User: The target is a Peptidase C51 domain-containing protein from Gammaproteobacteria: MIYDVPSVDHSMIHPPSQQVVIPYREMPKPPSVAGIDVDKFSQKLAKRASYRSSSQCAKFVRIALQSAGAKIVQHPVAASDWGGTLKQIGYQQITPDFNNPQPGDIYIIHRTKKHRYGHIAGFTGSQWVSDYKQRSYDVYKDPNVTYSYYRLAPQYPQA
The starting design is a 63-residue minibinder: MSELQRRQIRLQAMLDSVDAMEDILEENGLGSGEAKAIYKRLQKISHFIEEEMQKNQEAIRKQ

Modelled complex:
């Protein structure tokens, strides 16, 4: 039985707009995740970055995430340690997609001997931004660093 | 809850308060020299709190 709306025939007593939702045949509900507003994330990152230049990349990304609706109660200080926090707020780790980044993507450069805290940046739709607007993602200029890359899982609007 | 975990919660609350003050200044603009001076001092306080949080998180891991 593909179709079991018992009273629906094509008599169209109600305009087609009444058939807005016949959803019961969709079985699984997608999981609910905290709504992160990517536009707010991008706007906050870009606004703050033009004002500050310092070793505060993780703070800047965190504040932008919080302004976008992320629920972050406790978090690590060092950028290198942020992977778990990103997963908790709805990000999924994926293979780095630096050739096709999407607004809201976040990457981490893990700590090295020269850079003990690592680096973290978000993609605004046009550039990578951290505590400053970056020309490229490879800000350490070191081919031997380890990258972790994160993309938001599908989301639903929050009330 | 350990004393170090309680300390972490207090440090986090102070950081959240500093963040809120920075946000107020950003929303109202940093046009005056007074606002800019307060903002810079808040950033220094934020940095100190984060350094203390990092040390405390390391101590918690050693428990």
């Amino acid at each position: 039985m593909i179709y079991d709306v018992p009273s629906v025939d094509h008599s169209m007593i109600h305009p087609p707009s009444q058939q807005v939702v016949i959803p019961y045949r969709e079985m699984p509900k997608p999981p609910s995740v905290a709504g992160i507003d990517v536009d707010k994330f991008s706007q906050k990152l870009a606004k703050r970055a033009s004002y500050r230049s310092s070793s505060q990349c993780a703070k800047f990304v965190r504040i932008a995430l919080q302004s976008a609706g992320a629920k972050i109660v406790q978090h690590p200080v060092a950028a290198s340690d942020w992977g778990g926090t990103l997963k908790q707020i709805g990000y999924q780790q994926i293979t780095p997609d630096f050739n096709n980044p999407q607004p809201g993507d976040i990457y981490i450069i893990h700590r090295t001997k020269k850079h003990r805290y690592g680096h973290i940046a978000g993609f605004t739709g046009s550039q990578w931004v951290s505590d400053y607007k970056q020309r490229s993602y490879d800000v350490y200029k070191d081919p031997n660093v380890t990258y972790s890359y994160y993309r938001l899982a599908p989301q639903y609007p929050q009330a | 809850m350990s004393e170090l975990q309680r300390r972490q919660i207090r440090l986090q609350a102070m950081l959240d308060s500093v963040d809120a003050m920075e946000d107020i200044l950003e929303e109202n603009g940093l046009g005056s020299g007074e606002a800019k001076a307060i903002y810079k001092r808040l950033q220094k306080i934020s940095h100190f709190i984060e350094e203390e949080m990092q040390k405390n998180q390391e101590a918690i891991r050693k428990q």
Where do they meet?

Expert: Two binder helices lie against a site that includes the target's basic K44, R48, K59 and R62, its hydrophobic F60 and I63, and loops carrying Q56, Q74 to A78, and Y117. All structures and outcomes here are computed predictions, not experimental measurements.

User: The first step is S17→E/E22→Q, in binder helix 1. S17 has no stable partner, while E22 forms salt bridges with target R48 and K59. Is the variant predicted to retain, exceed or fall short of the starting binding?

Expert: It is predicted to fall far short, with no reliable placement on the target. Neutralizing E22 may be the cause, though the two mutations aren't separated. The start remains the incumbent, the best design so far.

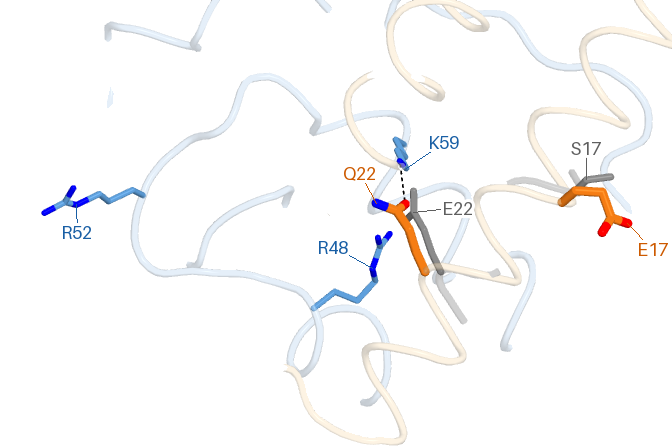
E22→Q/S17→E near target R48, R52 and K59, with old side chains gray, new ones orange and target residues blue. Here and below, any dashes link polar atoms that lie close in one sampled model; the text counts only contacts that most of the models share.

User: What would you expect from K36→M/Q43→E in helix 2? K36 makes no lasting contact, and Q43 only grazes target K59.

Expert: Expect roughly unchanged binding. M36 stays unengaged, while E43 hydrogen-bonds to target Q56 and binder Y39 to target R48. These bonds may only repay the cost of displacing water. Neither mutation is kept.

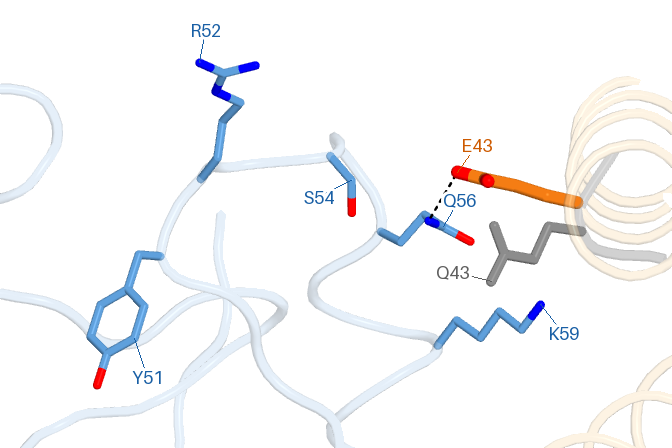
Q43→E beside target Q56 and K59.

User: Q54 in helix 2 rests against target V77. Is the Q54→F variant predicted to bind worse?

Expert: No, about equally in the prediction, so the incumbent stays. The ring reaches target V77, A78 and Y117, and the contacts don't explain why that brings no gain.

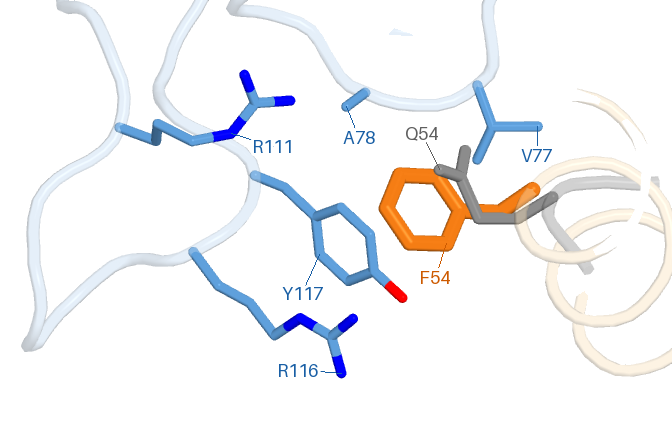
Q54→F with target V77, A78 and Y117.

User: In helix 1, I9 brushes target Q74 and Q12 hydrogen-bonds to target H75. How does I9→N/Q12→Y compare with the incumbent?

Expert: It exceeds it in predicted binding, and both mutations carry forward. N9 hydrogen-bonds to Q74, while Y12 lies against Q74 and H75 and bonds to the H75 backbone. Either could improve the fit to this polar loop.

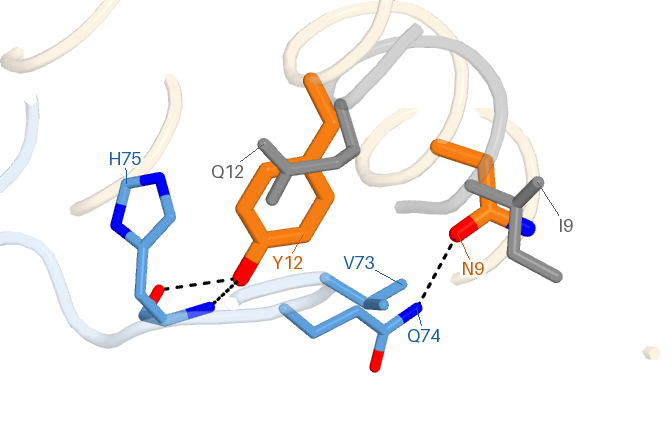
I9→N/Q12→Y along target V73, Q74 and H75.

User: What about Y12→Q/D23→E/Q43→M/Q54→F? Y12 has those loop contacts, and D23 in helix 1 pairs with target K44 and R48. Q43 skims target Q56, K59 and F60, and Q54 meets target V77 and Y117.

Expert: Expect stronger binding, probably; this becomes the incumbent. Q12 bonds to H75 again, E23 pairs with K44 alone, M43 sits against F60, and F54 covers V77, A78 and Y117, although binder M53 eases off V77. Burying more hydrophobic surface plausibly helps, but no single mutation can be credited, and Q54→F alone was neutral earlier.

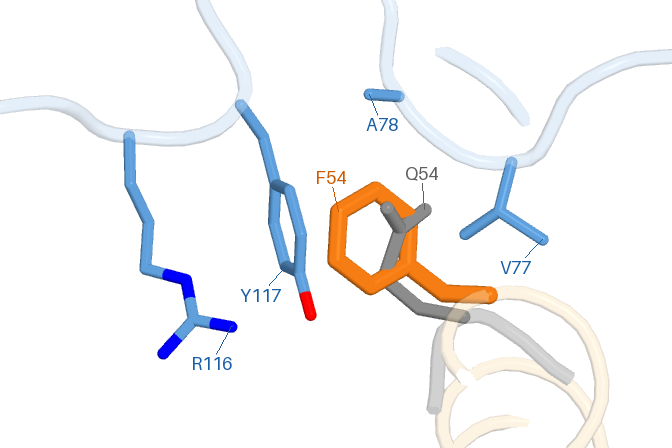
Q54→F among target V77, A78, R116 and Y117.

User: R61, near the end of helix 2, hardly reaches target D81. Is the R61→K variant expected to bind worse?

Expert: No, modelled binding is about equal. Lysine keeps the charge and the marginal contact, which probably explains it. R61 stays.

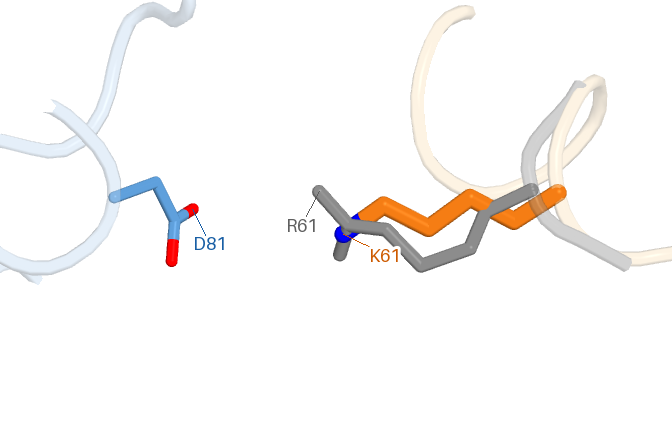
R61→K near target D81.

User: M53 in helix 2 now only grazes target V77. Does M53→L retain the incumbent's modelled binding, exceed it or fall short?

Expert: It retains it, by prediction. L53 settles against V77, and binder Q57 against target P76. Exchanging similar hydrophobic side chains seems to add little, and the mutation is not kept.

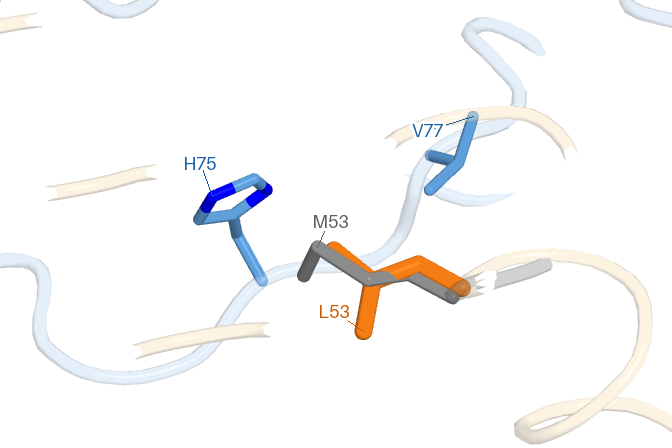
M53→L beside target H75 and V77.

User: Binder Q12 hydrogen-bonds to target H75. What would you expect from Q12→Y alone?

Expert: Expect much the same binding, so Q12 stays. Y12 lies against target Q74 and H75 and bonds to their backbones, and binder M53 regains target V77, but binder Q57 loses its bond to the H75 backbone. These changes may cancel. That hints that N9 mattered in the earlier pair, although the surrounding sequence differs.

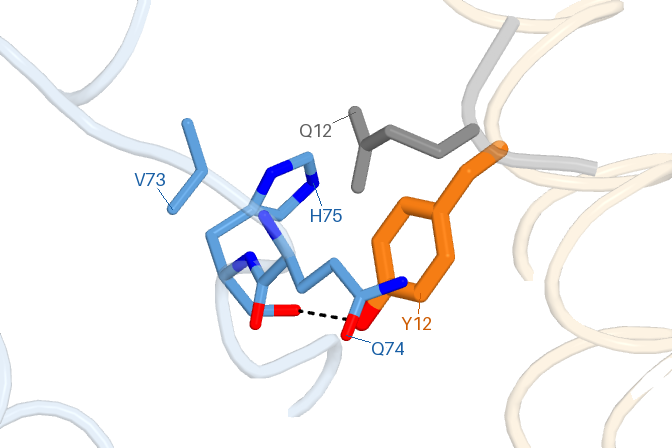
Q12→Y with target V73, Q74 and H75.

User: Is D19→N/L30→K/M53→R/F54→I predicted to bind worse? D19 in helix 1 forms a salt bridge with target R62. Loop residue L30 brushes target Y51, M53 brushes target V77, and F54 covers target V77, A78 and Y117.

Expert: Yes, far worse in the prediction, with no dependable bound arrangement. Removing an acid and adding two positive charges probably suits this basic site poorly, though the individual effects are unknown.

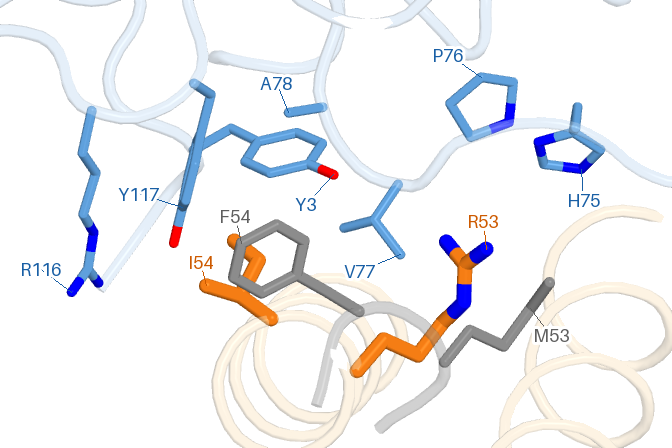
M53→R/F54→I near target V77, A78 and Y117.

User: H47 in helix 2 makes only glancing contact with target S55 and Q56. Where does H47→Y stand against the incumbent?

Expert: Its computed binding exceeds the incumbent's, and it takes over. Y47 rests against Q56, so the larger ring likely fills space that histidine leaves open. Here the gain belongs to one mutation.

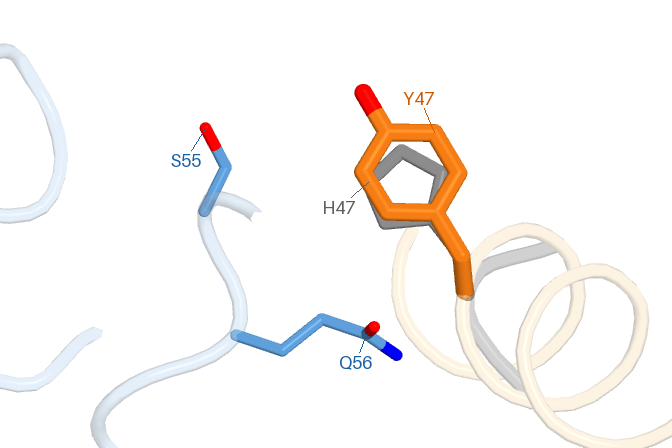
H47→Y beside target S55 and Q56.

User: What should I expect from E26→Q/M43→Y/S46→H/Q57→F? In helix 1, E26 pairs with target K44 and R48. In helix 2, M43 meets target F60 and has a backbone hydrogen bond with target Q56, S46 bonds to target Q56 and K59, and Q57 bonds to the target backbone at H75 and V77.

Expert: Expect much weaker binding. No convincing complex emerges. The set removes a charge and puts rings where polar side chains made hydrogen bonds, and either could be responsible.

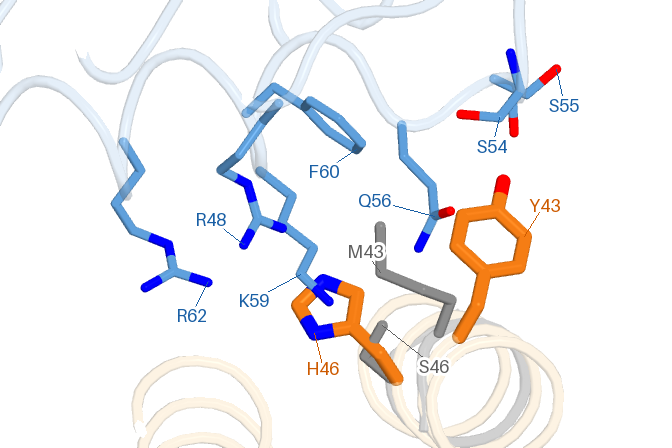
M43→Y/S46→H laid onto the earlier design's pose, near target Q56, K59 and F60.

User: Is D19→W/M43→W/E50→N/E51→M expected to bind worse? D19 pairs with target R62 and touches target I63, and M43 meets target Q56 and F60. In helix 2, E50 leans on target V77, and E51 skims target R116 and Y117.

Expert: Yes, predicted binding is far worse, and the binder cannot be placed reliably. Losing three acids may weaken attraction to the site, and the tryptophans may crowd it.

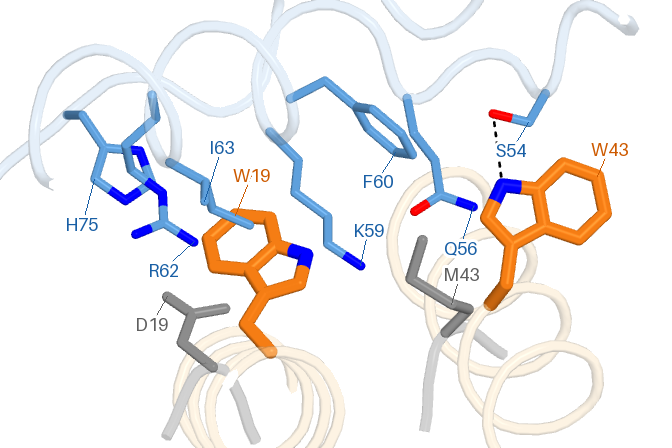
D19→W/M43→W around target Q56, F60, R62 and I63.

User: Binder R61 still hardly reaches target D81. Does R61→K match, exceed or fall short of the present incumbent?

Expert: It matches it in modelled binding and again is not kept. K61 remains peripheral, and binder E58 comes near the like-charged D81, apparently at little cost.

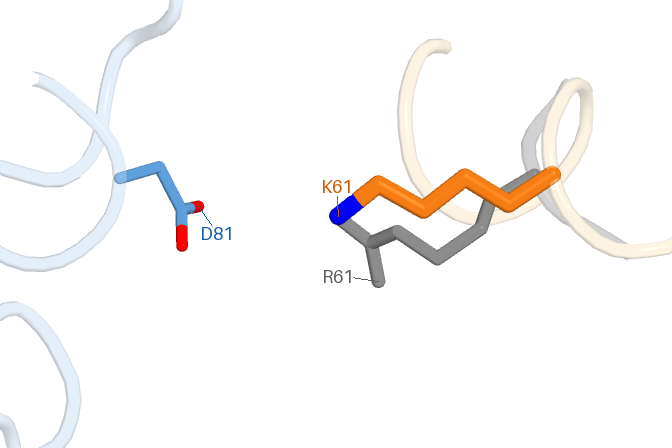
R61→K with target D81.

User: Binder E22 bridges target R48 and K59. What would you expect from E22→W?

Expert: Expect far weaker binding. W22 spreads over target R48, K59, F60 and I63. Binder D19, E23 and E26 gain contacts with target K59, R48 and K47 respectively, while binder Y39 loses its hydrogen bond to R48. The added contacts apparently cannot replace a carboxylate between two positive side chains, which also fits the earlier step containing E22→Q.

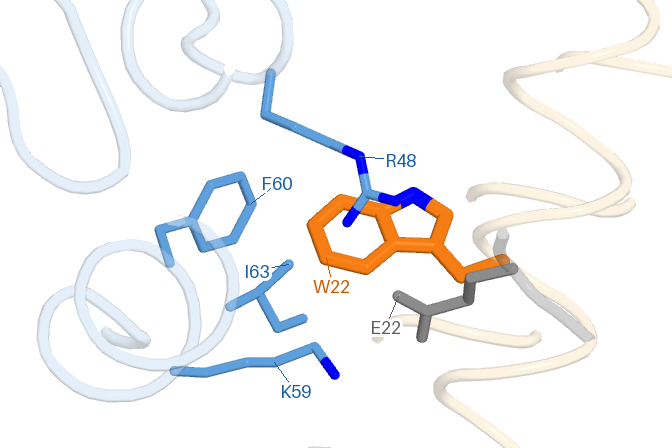
E22→W among target R48, K59, F60 and I63.

User: Binder M53 only brushes target V77. Is the M53→Y variant predicted to bind worse?

Expert: Yes, far worse by prediction, with no trustworthy bound structure. So light a contact doesn't explain that. Since leucine is tolerated and arginine appears in another poor variant, the position may need a nonpolar side chain of modest size.

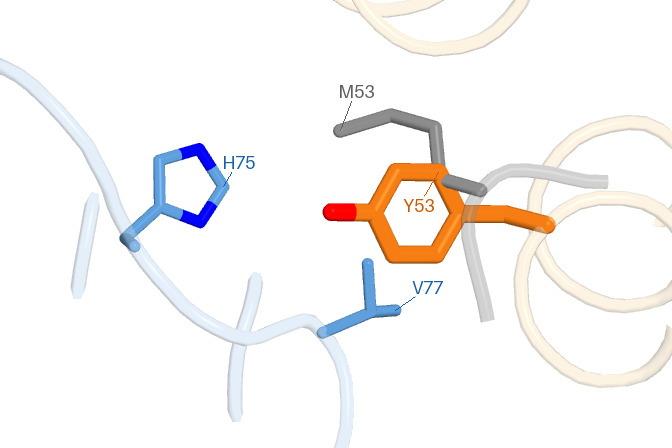
M53→Y near target H75 and V77.

User: How does D19→Y/M43→Q/E50→M/F54→Q compare with the incumbent? D19 contacts target R62 and I63, M43 target Q56 and F60, E50 target V77, and F54 target V77, A78 and Y117.

Expert: It is predicted to fall far short, without a credible docked position. Every variant replacing D19 fares this way, suggesting that its salt bridge matters, but each also changes other interface residues.

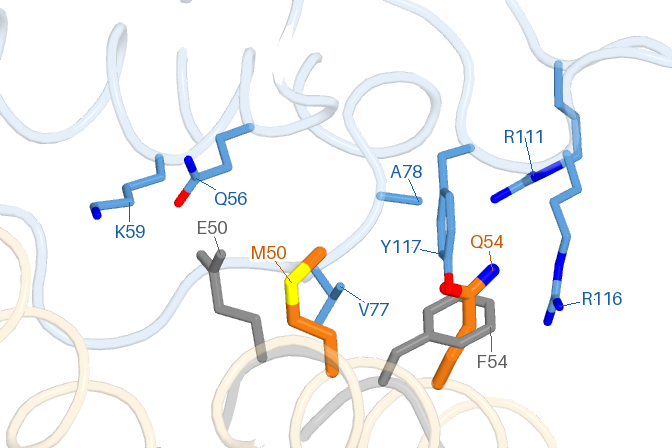
E50→M/F54→Q near target V77, A78 and Y117.

User: Binder S46 hydrogen-bonds to target Q56 and K59 and nestles against K59. What would S46→G do?

Expert: Expect weaker binding, likely. G46 holds no steady contact, and binder M43 loses its backbone bond with Q56, though binder R61 gains a salt bridge to target D81. Losing the hydroxyl probably costs the most, and glycine may also loosen the helix.

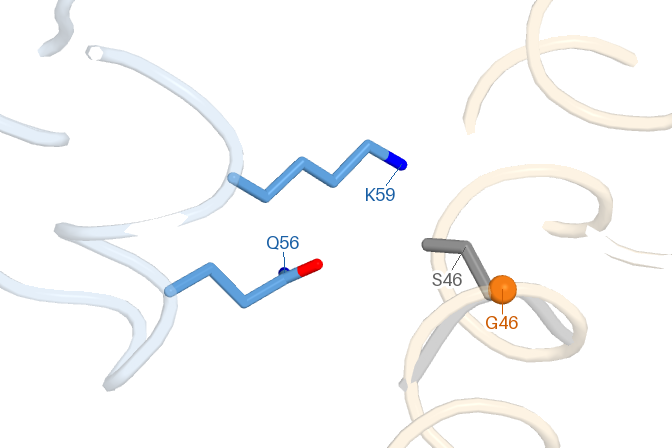
S46→G beside target Q56 and K59.

User: Is Q5→S/Y39→S/M43→T/F54→Y expected to bind worse? Q5 in helix 1 grazes target Q74, and Y39 in helix 2 bonds to target R48. M43 meets target Q56 and F60, and F54 covers target V77, A78 and Y117.

Expert: Yes, computed binding is worse, and the incumbent stays. Neither new serine holds a contact, T43 only skims Q56, and binder S46 no longer presses against target K59. Y54 keeps the ring's contacts, so the shorter side chains at 39 and 43 are the likelier causes.

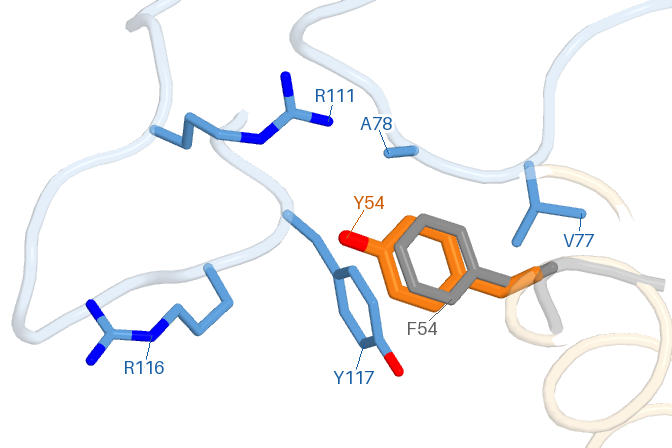
F54→Y with target V77, A78 and Y117.

User: Which design is best overall?

Expert: The one carrying I9→N/D23→E/Q43→M/H47→Y/Q54→F, which has a confidently modelled interface and is predicted to bind far better than the start: MSELQRRQNRLQAMLDSVDAMEEILEENGLGSGEAKAIYKRLMKISYFIEEEMFKNQEAIRKQ

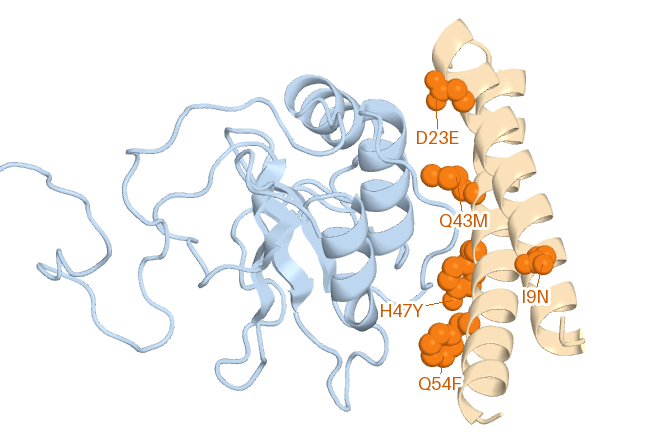
The final complex, with the target pale blue, the binder pale orange and side chains that differ from the start as orange spheres.

User: What does this target want from a binder?

Expert: The predictions favor an acidic face on helix 1: D19 for target R62, E22 for target R48 and K59, E23 for target K44, and E26 for target K44 and R48. The evidence is most direct for E22. At binder position 12, glutamine or tyrosine suits target H75.

On helix 2, they favor the small hydroxyl of S46 between target Q56 and K59, and the ring of Y47 against Q56, each supported by a single mutation. Less directly, they favor hydrophobic M43 on target F60, E50 and aromatic F54 around target V77, and hydrogen bonds from Y39 to target R48 and from Q57 to the target's loop backbone.

They argue against stripping the acids or trading them for large rings, against glycine at binder position 46, and against tyrosine at 53, where methionine or leucine fits. Extra contacts alone do not ensure better predicted binding, so keep the charge pairing intact and add packing around it.